# Substitutions in a nanobody directed at an Armatimonas ribosomal subunit interface protein

The starting design is a 120-residue nanobody modelled against a helical face of the ribosomal subunit interface protein from Armatimonas, possibly a single domain of it. All structures and binding effects described here are computed, not measured.

Target: MNIQVQGRHLVVSDVLRQHAELVLQRLGRQFPAIRHGHITLTLGRQEHQVDIRVWAEGLDLRSEAHGEDLYAALSRAAGKLERRLQKGNDRNYRFGNHHGQHATLRCPDQRPLARLRPET

Starting nanobody: QVQLQESGGGLVQPGGSLRLSCAASGSTSGIDSMGWYRQAPGKQREQVATIFSNGNLYYADSVKGRFTISRDNAKNTVYLQMNSLKPEDTAVYYCNAASLSDGWDFSESWGQGTQVTVSS

Co-folded model of the target and the binder:
């Protein structure tokens, strides 16, 4: 699984990066179909935001959370995404009657997180 | 709770070697990563090397090729072999252990630090 962690309006500290990487590694262990995972951490004026996005076969799932504490927001976003991934397994029947379509050829969107535009 | 015991720091000449050890005790079954951070006077603490429970490794660019992190799973102990030491490696080195709860909450434990001094 490919992992990316980016900051928006902040430089991601080593400890915060470690937390985010552990989240994605554990999600990948629980859901082996995940191929890519991105976490974006955004520093706000009163609240901070965490966005988690994962790509799997035919799936592009996201979660977000807000809070004054990025660690707490990251935990909440991870929990939301875990629940959506569990429901995503159930939704395979609602996605259409056919799983043979290789829609994942378009799911790995190569667009950078340009709207978030983290400095390198 | 996890307790960390560091050892192996000291004074060494440039080009020399040291091996740091960090033994984890207490609630060690939930540890997701162990590693080393360092802090020089007047500088921010930085990640040096980390070993994850799945065997993945991280090294800072400044230590790649010179430092090797390893783990003895039977002893819950990690080692940092530091070769070709330079004056800029002088810092207090801290052991870190990190874990995620079932609720995705991040927790970490730090050692007390061990001084590494590289001087001619």

Numbering is sequential along each chain, not by an antibody scheme. The nanobody's CDR3 lays Leu100, Trp104 and Phe106 across a patch that includes target Leu22, Val23, Leu27 and Tyr71. Its Asp32 pairs with target Arg26 and Arg29, while Ser33, Tyr37 and Asn96 hydrogen-bond to target Gln18. Every substitution is made in the nanobody and judged against the current lead, initially this design.

## Step 1: Phe52His and Leu100Gln

Phe52, in CDR2, rests against target Leu22 and Gln25; Leu100 meets target Leu22, Val23 and Arg26. With histidine and glutamine in their places, predicted affinity decreases sharply. No reliable binding geometry emerges. Polar groups may suit this hydrophobic patch poorly, but their effects cannot be separated.

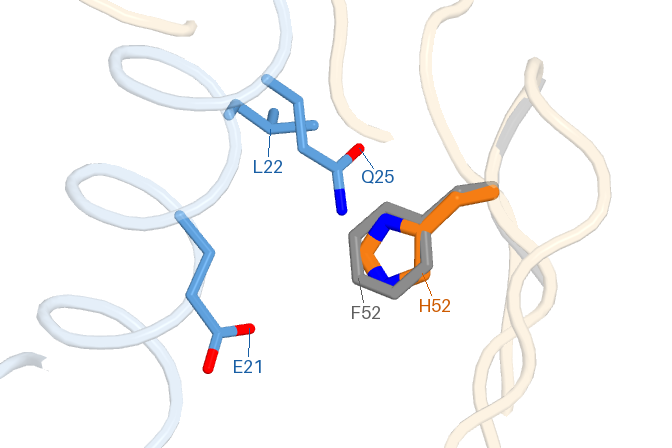
Phe52His overlaid on the earlier pose, with the old side chain gray, the new one orange and target Glu21, Leu22 and Gln25 blue. Only one of the repeated predictions is pictured each time, with dashes for its possible hydrogen bonds; some don't hold up in repeat predictions, and the text doesn't count them.

## Step 2: Ser33Thr and Ser101Ala

Ser33, in CDR1, hydrogen-bonds to target Gln18, and the backbone of Ser101, in CDR3, to target Arg26. Despite the modest chemical changes, the modelled interaction gets much weaker. The variant cannot be placed with confidence, leaving the cause unclear.

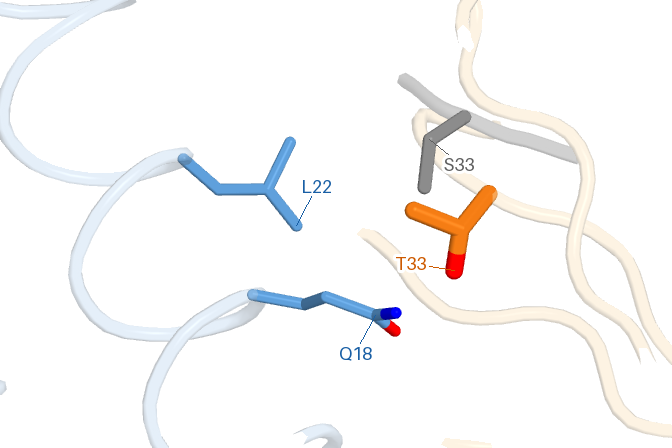
Ser33Thr with target Gln18 and Leu22.

## Step 3: Asp32Ser and Ser101Gly

Asp32 touches target Leu22 besides its arginine partners, and Ser101 bonds to target Arg26. Predicted binding is improved, and the variant becomes the current lead.

Ser32 only grazes target His19 and Leu22, while Gly101 keeps the backbone bond. The nanobody repositions: Phe52 reaches target Val15, Asn54 meets Leu22, and Asn56 bonds to Gln18 as Ser33 and Tyr37 release it. This seating may outweigh the lost salt bridges, though neither substitution can be credited alone.

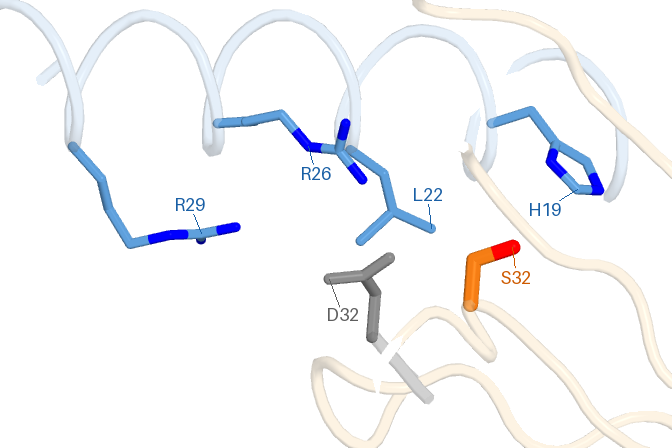
Asp32Ser with target His19, Leu22, Arg26 and Arg29.

## Step 4: Ser33Pro and Leu100Val

Ser33 now brushes target His19, and Leu100 bonds through its backbone to target Arg26. Proline and valine here bring a large decrease in predicted affinity. The modelled placement is unreliable; either residue could distort its loop by restricting the backbone.

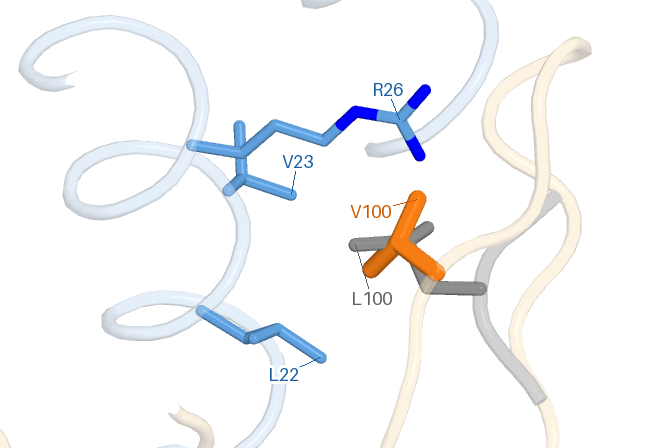
Leu100Val with target Leu22, Val23 and Arg26.

## Step 5: Ser33Gly and Gly101Arg

Ser33 lies at the edge of target His19, and Gly101 makes a backbone bond to target Arg26. Predicted binding is greatly reduced. Gly33 has no persistent contact, while Arg101 retains the bond. Added loop flexibility or a positive charge near Arg26 could be responsible.

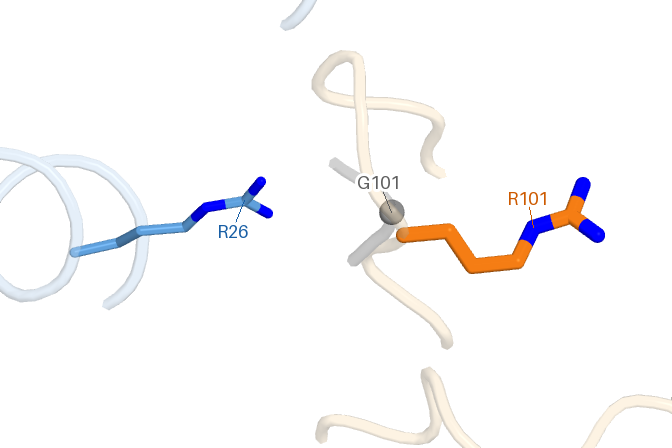
Gly101Arg with target Arg26.

## Step 6: Phe52Leu and Gly101Ser

Phe52 covers target Val15, Gln18 and His19, and Gly101 bonds to target Arg26. The modelled interaction gets weaker. Ser101 preserves that bond, but the nanobody moves, Leu52 meets target Gln18 and Leu22, and Asn56 loses Gln18. Poorer coverage of the helix may be the cost.

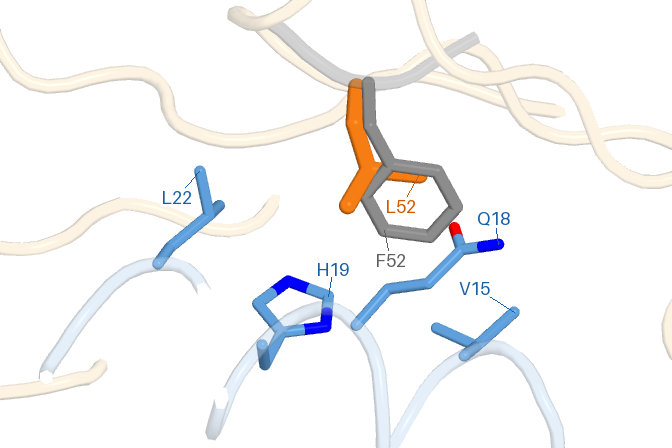
Phe52Leu with target Val15, Gln18, His19 and Leu22.

## Step 7: Phe106Asp

Phe106, in CDR3, nestles among target His19, Val23, Tyr71 and Leu74. Predicted affinity decreases steeply with aspartate, and no dependable pose is found. A short, charged side chain probably cannot fill this largely hydrophobic site and would be costly to bury.

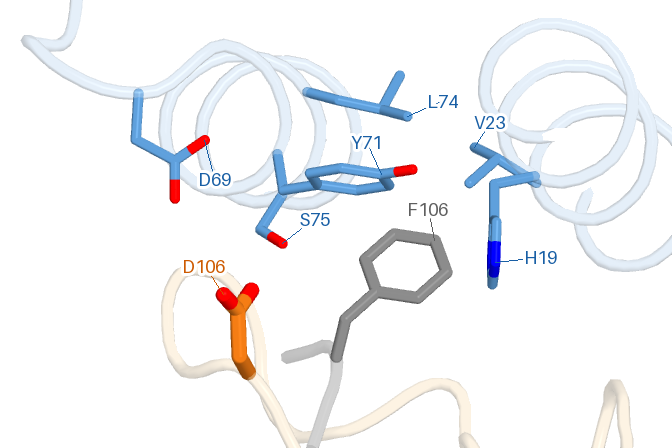
Phe106Asp overlaid on the earlier pose, with target His19, Val23, Asp69, Tyr71, Leu74 and Ser75.

## Step 8: Phe52Leu

Leucine again replaces the ring lying over target Val15, Gln18 and His19, this time alone. Predicted binding is reduced. Leu52 keeps only Gln18, and neighbouring Asn54 and Asn56 lose target Leu22 and Gln18, respectively. The flat ring appears to seat CDR2 better, and this substitution could account for step 6.

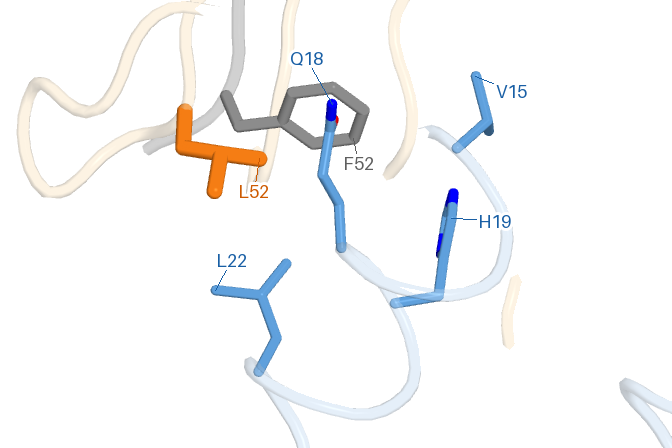
Phe52Leu with target Val15, Gln18, His19 and Leu22.

## Step 9: Ser33Trp

Tryptophan replaces the serine that lightly touches target His19, and the modelled interaction gets weaker. Trp33 gains a hydrogen bond to His19, but nanobody Phe106 loses target Val23 and Leu74. The new bond apparently does not repay the disturbed hydrophobic contacts.

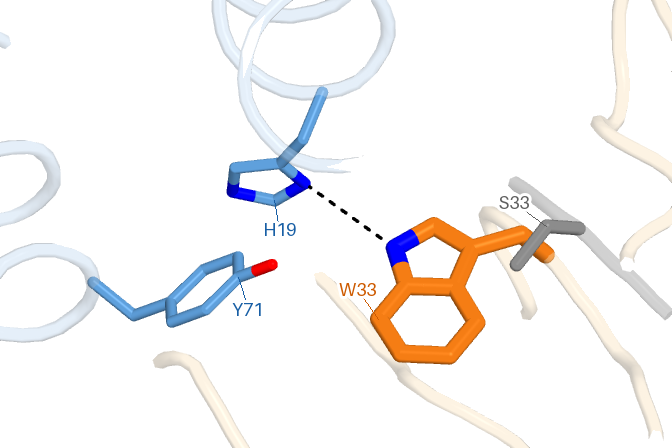
Ser33Trp with target His19 and Tyr71.

## Step 10: Ser32Gly

Ser32 has only marginal contact with target His19 and Leu22. Removing its side chain greatly decreases predicted affinity. Gly32 still skims Leu22, but Phe52, Asn54 and Tyr58 lose target Val15, Leu22 and Asp14, respectively. Serine may help hold the loop shape that supports CDR2.

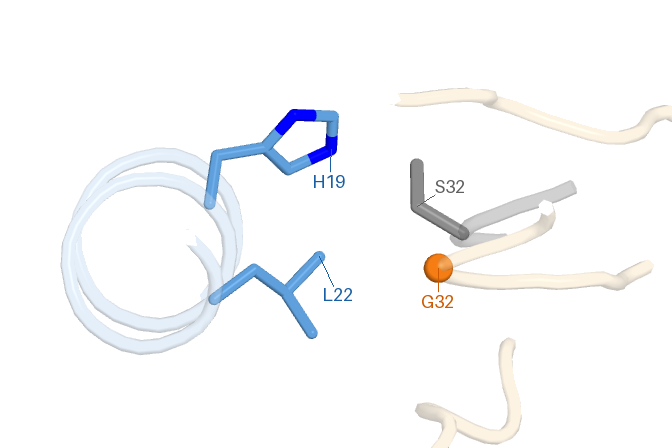
Ser32Gly with target His19 and Leu22.

## Step 11: Asn54Tyr and Asp102Tyr

Asn54, in CDR2, leans on target Leu22, while Asp102, in CDR3, grazes target Arg26. With tyrosine at both, predicted binding is reduced. Tyr54 reaches target Gln25 and Arg29, and Tyr102 remains peripheral. The nanobody shifts, separating Phe52 from target Val15 and Asn56 from Gln18, which may explain the loss.

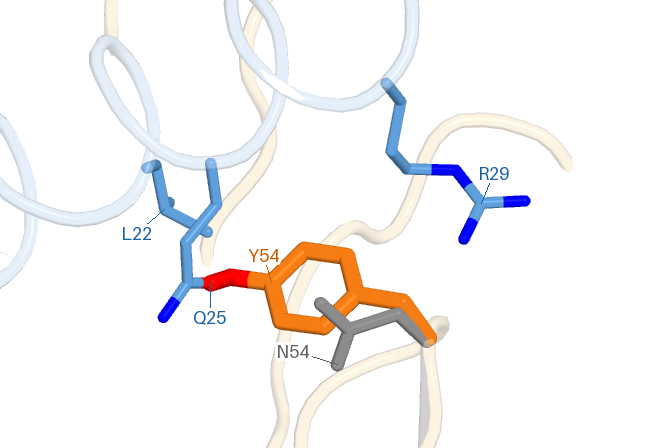
Asn54Tyr with target Leu22, Gln25 and Arg29, the earlier nanobody overlaid on the new pose.

## Step 12: Asn54Leu and Trp104Tyr

Asn54 touches target Leu22. Trp104 spans two target helices, contacting Val23, Arg26, Leu27, Ser75, Ala78 and Gly79 and hydrogen-bonding to Glu82. Predicted affinity decreases.

Leu54 keeps Leu22 and adds Gln25, whereas Tyr104 loses Gly79 and the Glu82 bond. The indole may fit this groove better, although the paired change prevents a firm assignment.

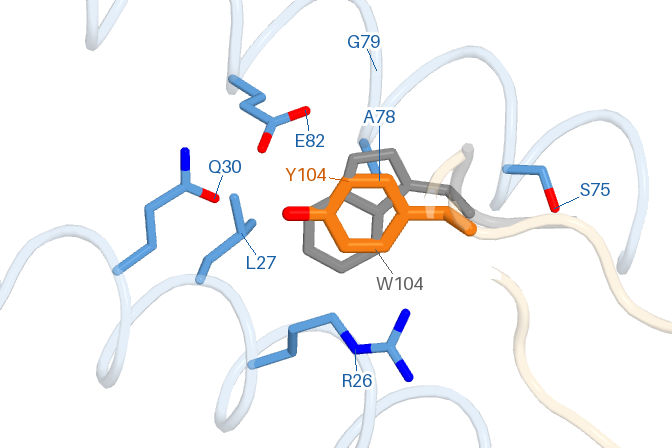
Trp104Tyr with target Arg26, Leu27, Ser75, Ala78, Gly79 and Glu82.

## Step 13: Ala98Ile and Asp102Glu

These CDR3 residues scarcely reach the target, Ala98 at His19 and Asp102 at Arg26. The modelled interaction gets stronger, and both substitutions enter the current lead.

In an adjusted pose, Ile98 presses against His19, Ser33 hydrogen-bonds to it, and the Glu102 backbone bonds to Arg26. Filling space beside His19 plausibly helps, but neither change is tested alone.

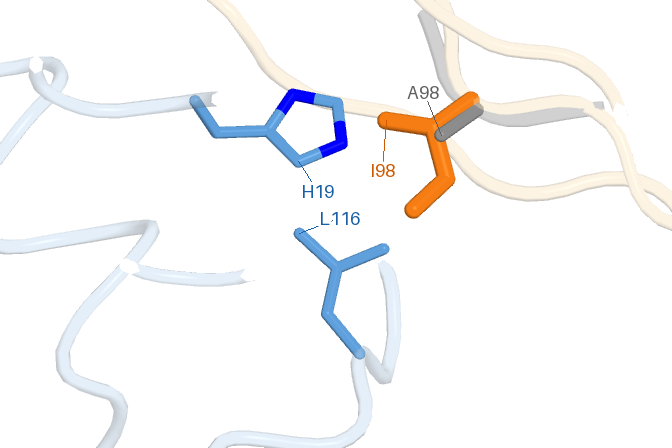
Ala98Ile with target His19 and Leu116, the earlier nanobody overlaid on the new pose.

## Step 14: Glu108Gly

Glu108, in CDR3, makes no lasting contact with the target. Predicted binding is essentially unchanged with glycine, which is not carried forward. Gly108 also stays out of contact, suggesting that this side chain contributes little.

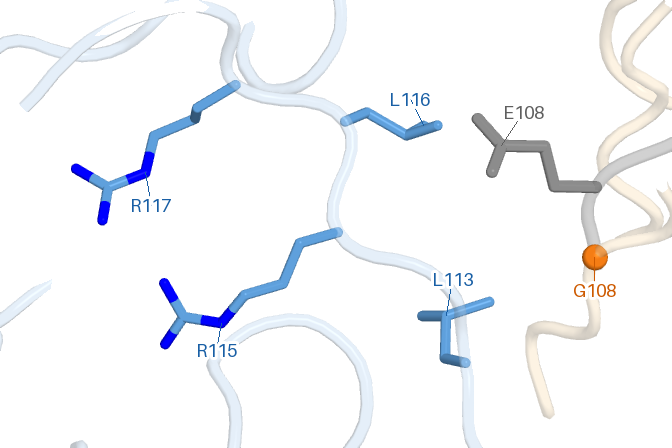
Glu108Gly with target Leu113, Arg115, Leu116 and Arg117.

## Step 15: Phe52Tyr

Phe52 now lies against target Val15, Gln18, His19 and Leu22. Adding a hydroxyl increases predicted affinity, and this variant takes over as the current lead.

Tyr52 keeps the first three partners and hydrogen-bonds to target Asp14, probably adding a polar anchor while preserving the ring's fit. Leu100 settles against target Arg26, and Glu102 gives up its backbone bond there.

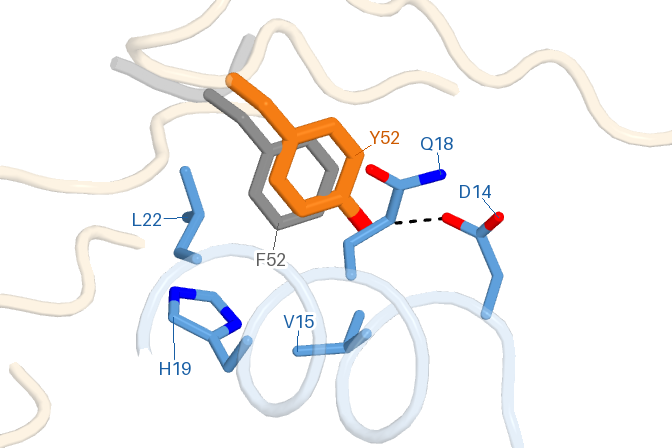
Phe52Tyr with target Asp14, Val15, Gln18, His19 and Leu22.

## Step 16: Tyr52Glu

Glutamate replaces the tyrosine that bonds to target Asp14 and covers Val15, Gln18 and His19. The modelled interaction gets far weaker. In a displaced pose, Glu52 bonds to target Gln25 but sits near the like-charged Glu21, and Asn54 loses target Leu22 and Gln25. Loss of the ring and repulsion may both contribute.

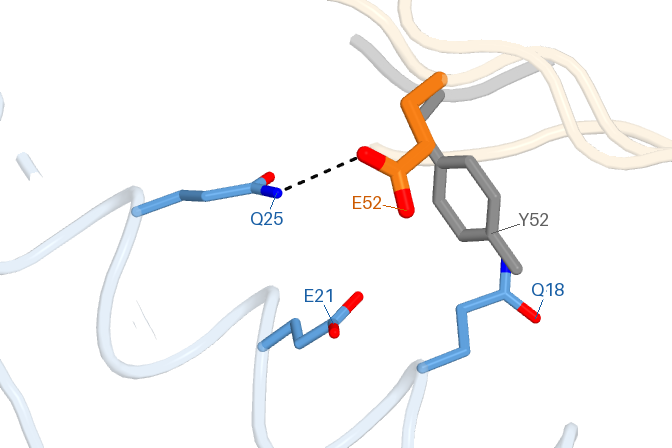
Tyr52Glu with target Gln18, Glu21 and Gln25, the earlier nanobody overlaid on the new pose.

## Step 17: Tyr52Lys

The same tyrosine, spanning target Asp14 to His19, becomes lysine. Predicted binding is greatly reduced. Lys52 forms a salt bridge with target Glu21, yet the nanobody is displaced and Asn54 again loses its partners. Since both charges fare badly, the missing ring is the likelier common cause.

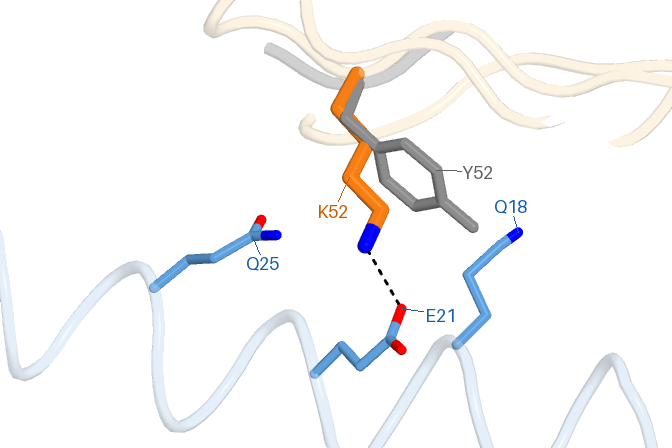
Tyr52Lys with target Gln18, Glu21 and Gln25, the earlier nanobody overlaid on the new pose.

## Step 18: Ser33Gln

Ser33 makes only glancing contact with target His19. Glutamine here decreases predicted affinity markedly. Gln33 merely brushes target Val15 and His19, while a change in pose pulls Tyr52 from Asp14 and His19. Disruption of that anchor is a likely cause; size alone is not, as tryptophan cost less in an earlier lead.

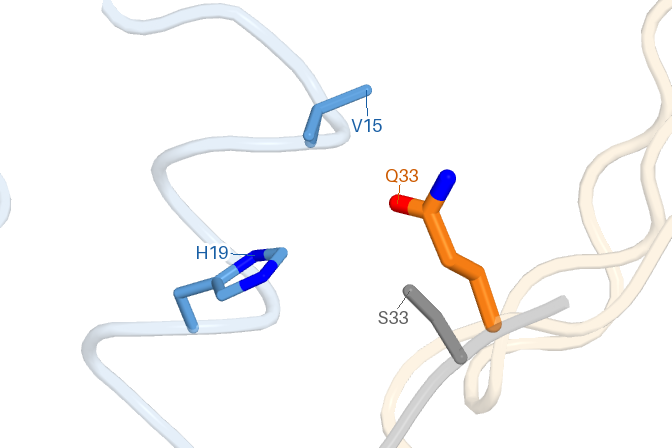
Ser33Gln with target Val15 and His19.

## Step 19: Ser32Asp and Ser33Ala

In the current lead, Ser32 hydrogen-bonds to target His19, which Ser33 just reaches. With aspartate and alanine, the modelled interaction gets weaker.

Asp32 regains the salt bridges to target Arg26 and Arg29, Ala33 meets Leu22, and Tyr37 bonds to Gln18, recalling the starting pose. Tyr52 loses target Asp14, Gln18 and His19, apparently an unfavorable exchange.

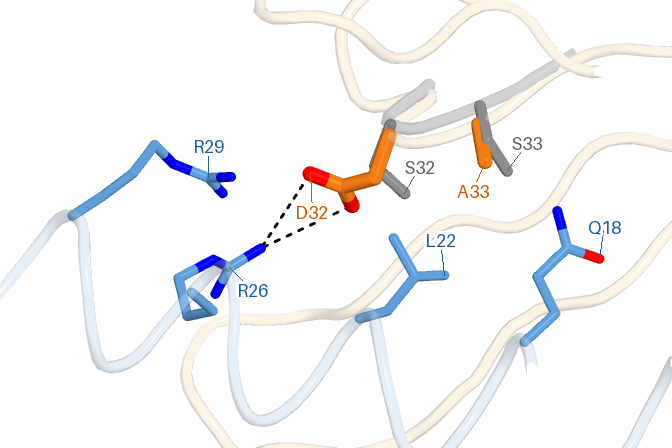
Ser32Asp and Ser33Ala with target Gln18, Leu22, Arg26 and Arg29, the earlier nanobody overlaid on the new pose.

## The design with Asp32Ser, Phe52Tyr, Ala98Ile, Ser101Gly and Asp102Glu

The step 15 variant is the best overall, with a confidently modelled interface and far higher predicted affinity than the starting design.

Final nanobody: QVQLQESGGGLVQPGGSLRLSCAASGSTSGISSMGWYRQAPGKQREQVATIYSNGNLYYADSVKGRFTISRDNAKNTVYLQMNSLKPEDTAVYYCNAISLGEGWDFSESWGQGTQVTVSS

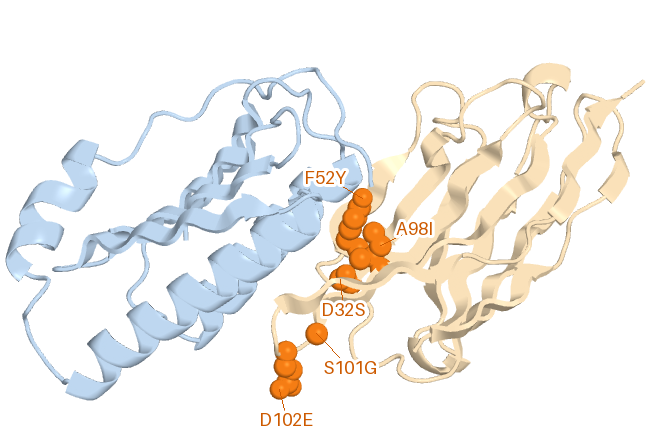
The final complex, with the target pale blue, the nanobody pale orange and side chains that differ from the start as orange spheres.

## What the predictions favor on this target

The predictions favor three aromatic anchors on the nanobody: Tyr52 over target Val15, Gln18 and His19, bonding to Asp14; Trp104 between the helices, bonding to Glu82; and Phe106 against His19, Val23, Tyr71 and Leu74. The evidence is strongest at position 52, whereas position 104 was changed only in a pair.

Around these, the preferred design keeps small serines at 32 and 33, hydrophobic Ile98 against target His19, and polar Asn54 and Asn56 bonding to Gln25 and Gln18. Leu100 and Gly101 hold target Arg26 through their backbones.

The predictions argue against leucine or a charge at 52, aspartate at 106, glycine at 32, and glutamine or tryptophan at 33. New salt bridges and hydrogen bonds tend not to pay off when they unseat the aromatic anchors.